User: The target is a DIM6/NTAB family protein from Saccharomonospora, with this sequence: MRTKSPLDRSTVDPTHFRRTMGRFTSGVTVVTTVDDADIHGMTANGFLSVSLDPPLVLVSLSKTSRMAALLERTGRYGVSILTEHQRPHSRHFAGNPVPGLRPEFDLVDGCAFLRGSMAQIGCDVVDTHDAGDHLLYVGHVKHLDYSDATPLVFFTGDYRALDSDADNVYTH

The starting design is a minibinder of 65 residues: MLIVDLTNVTDEDARDRAIMLVFKLGAFEAEDDRLTVKDTPFISEAARNSLADELREDGYDVEIV

How does it sit on the target?

Model: It has no reliable placement. All structures and outcomes here come from computational prediction, and none is an experimental measurement. The starting design serves as the reference until a variant outperforms it and takes over that role.

User: What happens on mutating glutamate 54 to isoleucine, in the binder's second helix?

Model: Predicted affinity falls, so Glu54 stays. The mutation trades a negative charge for a branched hydrocarbon, but neither design docks convincingly, so contacts cannot explain the loss.

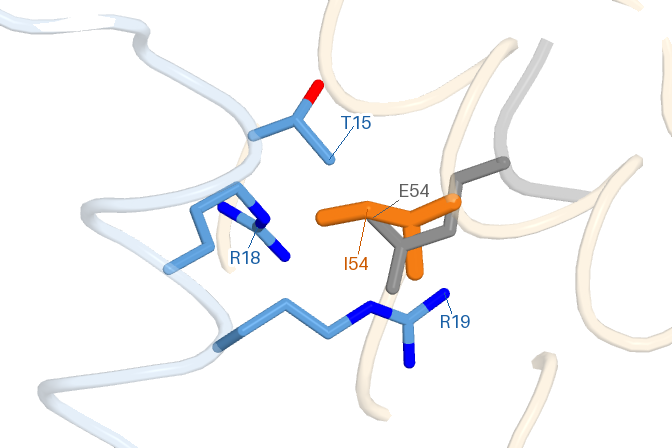
Glutamate 54 to isoleucine, with the old side chain in gray, the new one in orange, and target residues Thr15, Arg18 and Arg19 in blue. Each close-up shows one of several predicted models, with close polar atoms joined by dashes; the description keeps to bonds found in a majority of the models.

User: And threonine 40 to phenylalanine, in a binder loop?

Model: Predicted affinity is essentially unchanged. The placement is uncertain with either the small polar side chain or the aromatic ring, and the reference keeps Thr40.

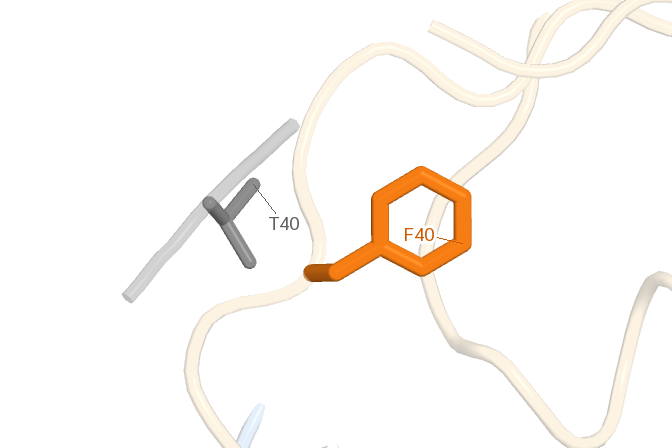
Threonine 40 to phenylalanine, with the old binder laid onto the new pose and no target residue near enough to draw.

User: What about aspartate 13 to histidine, in the binder's first helix?

Model: This is computed to be unfavorable, and Asp13 remains. Losing the acid may matter, though there is no dependable pose on either side to support that reading.

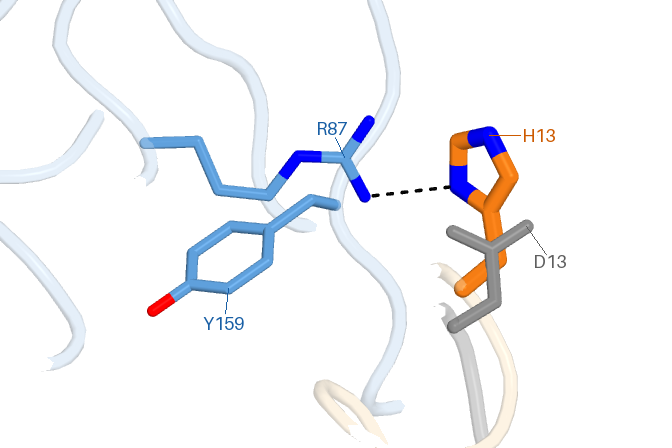
Aspartate 13 to histidine, with target residues Arg87 and Tyr159.

User: In the same helix, what does isoleucine 19 to tyrosine do?

Model: The modelled interface improves, and this variant becomes the reference. The binder now has a well-defined position, with Tyr19 lying against the target loop of Gly95, Asn96 and Pro97. Glycine leaves its backbone exposed and proline offers a nonpolar ring, so the loop plausibly suits a broad, flat side chain.

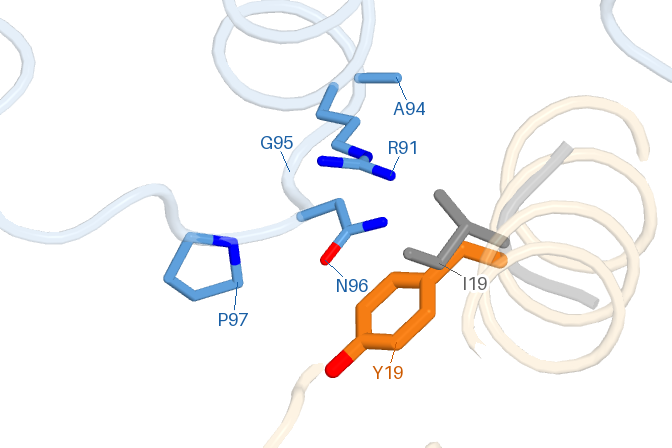
Isoleucine 19 to tyrosine, with target residues Arg91 and Ala94 through Pro97.

User: How does tyrosine 19 to leucine compare?

Model: Predicted affinity falls sharply, so Tyr19 is kept. Where tyrosine rests on the target's Gly95 to Pro97 stretch, leucine leaves the binder without a trustworthy pose. Hydrophobicity alone seems insufficient here.

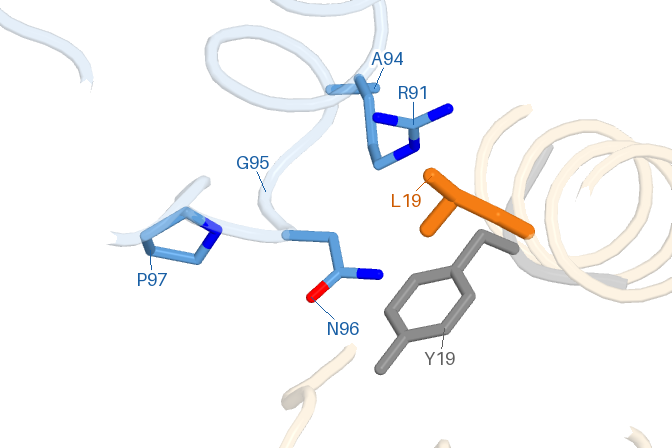
Tyrosine 19 to leucine, with target residues Arg91 and Ala94 through Pro97.

User: What of aspartate 16 to glutamate, a helical turn away?

Model: The modelled interface deteriorates badly, and the mutation is dropped. The binder's Asp16 forms salt bridges with the target's Arg87 and Arg91, sits against Arg91 and Tyr159, and hydrogen-bonds to Asn96. With glutamate, no clear placement emerges. Since the charge is the same, the likely problem is reach: an extra methylene may carry the acid out of register with these partners.

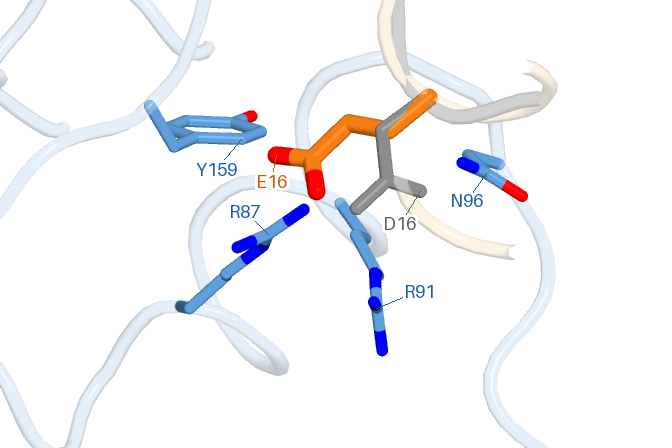
Aspartate 16 to glutamate, laid onto the earlier design's pose, with target residues Arg87, Arg91, Asn96 and Tyr159.

User: And phenylalanine 23 to histidine, further along that helix?

Model: Predicted affinity rises, and His23 joins Tyr19 in the reference. The binder's Phe23 touches the target's Met42, Thr43 and Ala94. Histidine still meets Met42 and Ala94 and makes a hydrogen bond to the Thr43 backbone, while the binder's Met20 gains contact with Thr43. A ring that can also satisfy a polar backbone group appears to fit better.

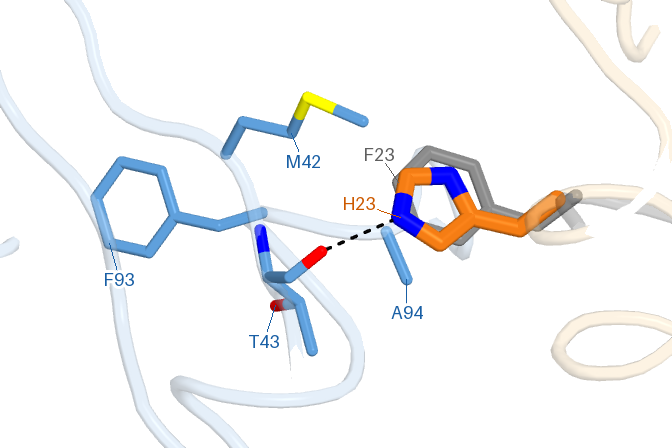
Phenylalanine 23 to histidine, with target residues Met42, Thr43, Phe93 and Ala94.

User: With His23 in the binder, what does tyrosine 19 to isoleucine give?

Model: It is computed to be strongly unfavorable, and the reference stands. Ile19 contacts the target's Arg91 and Asn96 but misses Gly95 and Pro97. The binder's Asp16 also loses its packing against Arg91 and its hydrogen bond to Asn96.

Other contacts appear: binder His23 hydrogen-bonds to the backbone of target Ala94, and binder Lys24 and Ala30 meet target Phe154 and Asn96, respectively. They apparently cannot make up for the losses around the loop.

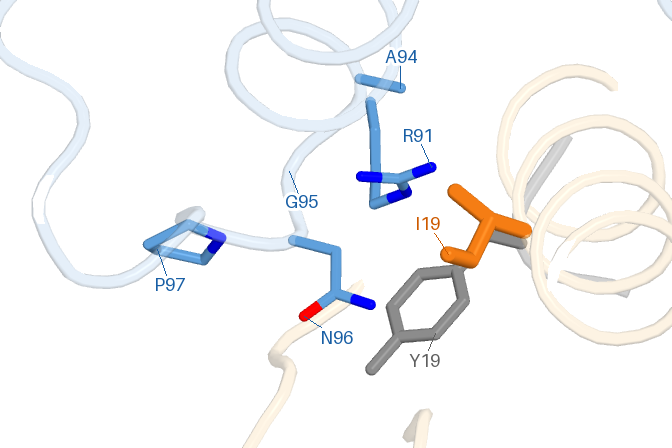
Tyrosine 19 to isoleucine, with target residues Arg91 and Ala94 through Pro97.

User: What happens with histidine 23 to alanine?

Model: Predicted affinity falls steeply, so His23 stays. Alanine has neither a ring to lay against the target's Met42 and Ala94 nor a polar side chain for the Thr43 backbone, which may be why the docking becomes uncertain.

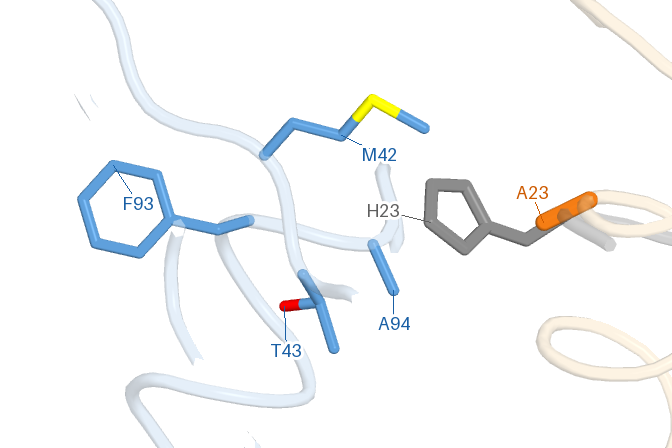
Histidine 23 to alanine, with target residues Met42, Thr43, Phe93 and Ala94.

User: And aspartate 16 to proline?

Model: The modelled interface deteriorates severely, and Asp16 is retained. The variant has no reliable pose. Proline removes the charge that pairs with the target's Arg87 and Arg91 and can also distort a helix, and either effect could contribute.

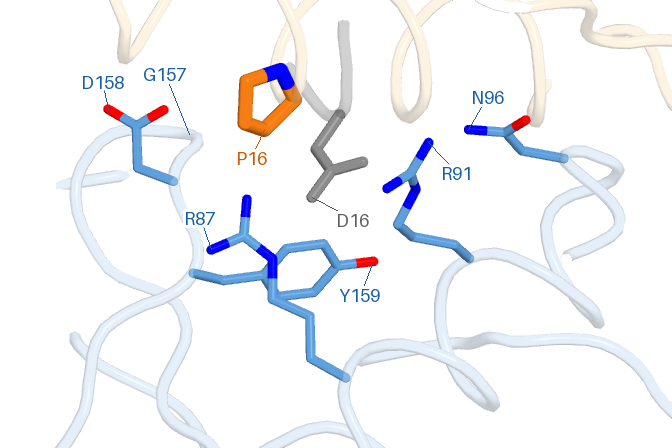
Aspartate 16 to proline, with target residues including Arg87, Arg91, Asn96 and Tyr159.

User: How does tyrosine 19 to arginine fare?

Model: There is a large fall in predicted affinity, and the reference keeps Tyr19. Its defined position on the target's Gly95, Asn96 and Pro97 gives way to an unresolved one. Arginine is large but flexible, so it probably cannot stand in for an aromatic ring, and its charge may be unwelcome near the target's Arg91.

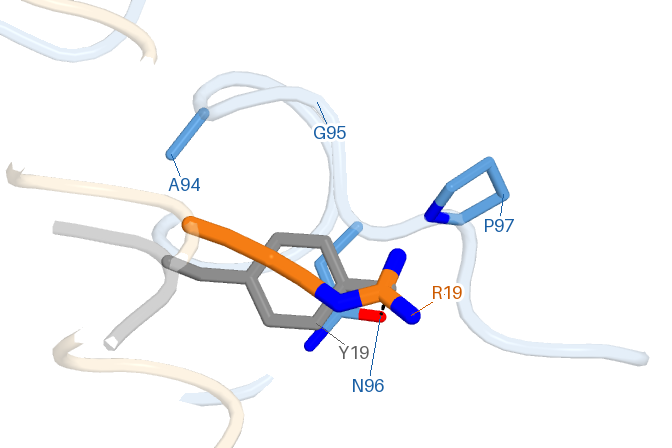
Tyrosine 19 to arginine, with target residues Ala94, Gly95, Asn96 and Pro97.

User: What about histidine 23 to methionine?

Model: That mutation is computed to be highly unfavorable and is not carried forward. Met23 touches the target's Thr43 and Ala94, but the Met42 contact and the backbone hydrogen bond are gone. Packing is also lost between binder Glu12 and target Arg91, binder Tyr19 and target Pro97, and binder Phe28 and target Gly95. Taken with phenylalanine and alanine, this suggests that a ring helps seat the helix, and that a polar ring does it best.

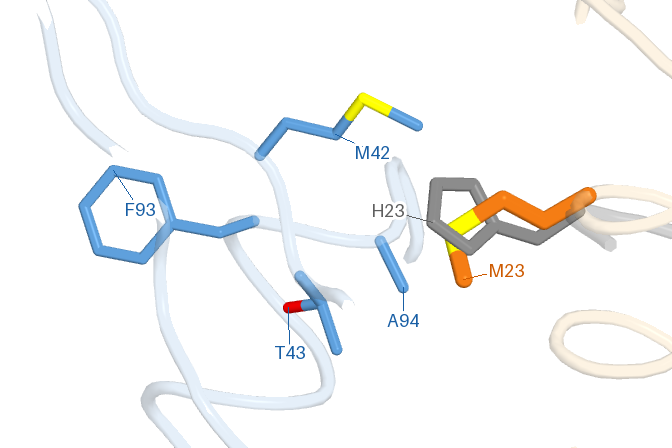
Histidine 23 to methionine, with target residues Met42, Thr43, Phe93 and Ala94.

User: Still in the first helix, what does arginine 17 to serine do?

Model: Predicted affinity falls a long way, so Arg17 remains. Arginine forms a salt bridge with the target's Asp158 and a hydrogen bond to the Thr156 backbone. Serine instead hydrogen-bonds to Asp158 and the Gly157 backbone, and the binder's Glu54 gains contact with the target's Arg19. Neutral hydrogen bonds seem a poor substitute for the charge pair.

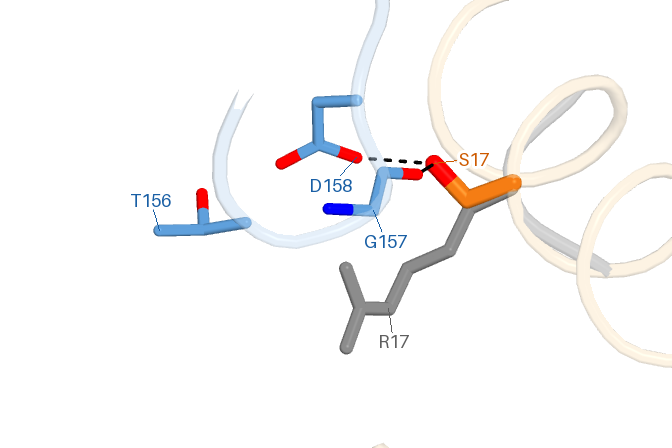
Arginine 17 to serine, with target residues Thr156, Gly157 and Asp158.

User: And alanine 46 to valine, in the binder's second helix?

Model: The modelled interface holds about level, and the reference keeps Ala46. Alanine only grazes the target's Pro14, whereas valine rests against it, but the fuller contact brings no evident benefit.

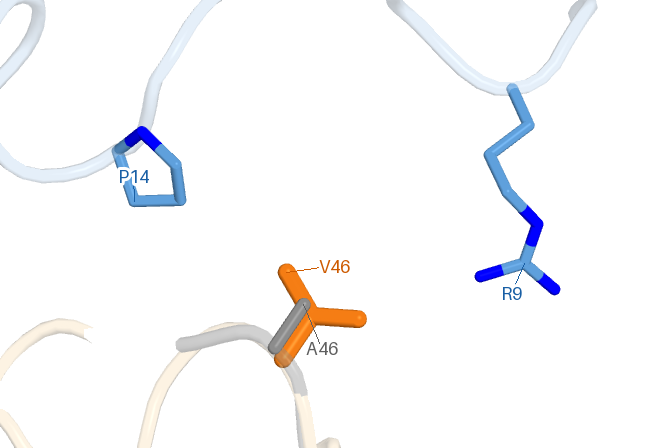
Alanine 46 to valine, with target residues Arg9 and Pro14.

User: What does glycine 26 to tyrosine do, in the loop after the binder's first helix?

Model: It is computed to be favorable, and Tyr26 enters the reference. The side chain's own contacts explain little: glycine just brushes the target's Ser62 and Thr64, and tyrosine only skims Thr64. However, the backbone of binder Leu25 now hydrogen-bonds to target Ser62 and Thr64, and binder His23 settles against target Thr43.

Meanwhile, binder Phe42 and Ile43 lose contact with target Thr64, and binder Ser50 loses its hydrogen bond to the backbone of target Thr15. The gain may therefore come indirectly, from a shift of the neighboring backbone.

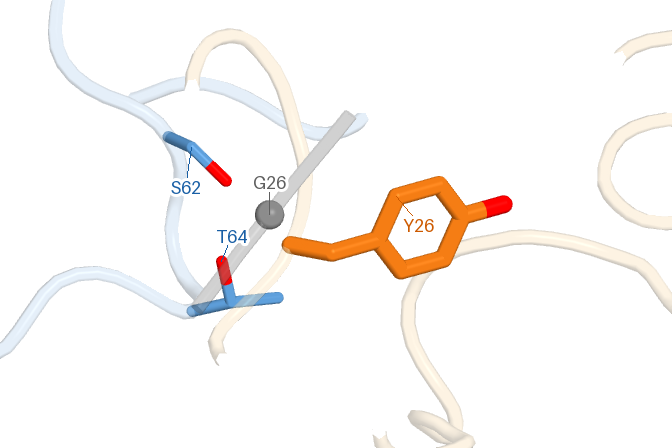
Glycine 26 to tyrosine, with target residues Ser62 and Thr64.

User: With Tyr26 in the binder, how does tyrosine 19 to isoleucine fare?

Model: The modelled interface deteriorates greatly, and Tyr19 stays. Without its ring on the target's Gly95, Asn96 and Pro97, the binder has no secure placement, so Tyr26 does not appear to make that contact dispensable.

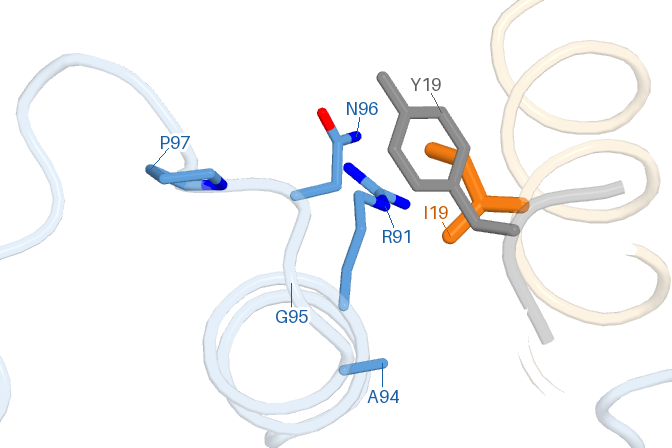
Tyrosine 19 to isoleucine, beside target residues Arg91, Ala94, Gly95, Asn96 and Pro97.

User: Which design is best overall?

Model: The one combining isoleucine 19 to tyrosine, phenylalanine 23 to histidine and glycine 26 to tyrosine. Its predicted affinity is far above that of the start, and its interface is modelled with confidence.

Its sequence is: MLIVDLTNVTDEDARDRAYMLVHKLYAFEAEDDRLTVKDTPFISEAARNSLADELREDGYDVEIV

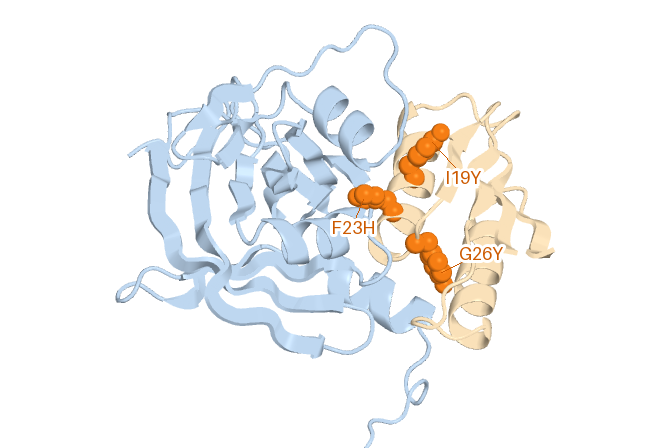
The whole final complex, with the target in pale blue, the binder in pale orange, and side chains that differ from the start as orange spheres.

User: So what does this target want from a binder?

Model: The predictions favor an interface carried by the binder's first helix. Position 16 suits a short acid facing the target's Arg87 and Arg91, and position 17 a long, basic side chain reaching Asp158. Position 19 does best with tyrosine across the target's Gly95 to Pro97 loop, and position 23 with histidine, which combines ring packing with a hydrogen bond to the target's Thr43 backbone. Tyrosine at binder position 26 helps, perhaps by positioning the backbone of Leu25.

Around this core, the modelled binder offers acids to target arginines: Glu12 to Arg91, Asp13 to Arg87, Glu54 to Arg18, and Glu57 and Asp58 to Arg19. Its Met20 lies against the target's Thr43, Phe154 and Tyr159. The evidence for these is thinner, since only Asp13 and Glu54 are mutated, both in a design with no settled pose.

The predictions argue against removing those two acids, using glutamate or proline at 16, serine at 17, an aliphatic residue or arginine at 19, and alanine or methionine at 23. Extra hydrophobic bulk at 40 or 46 brings no computed gain in the variants tried. They favor side chains matched to their site in length and shape as well as charge.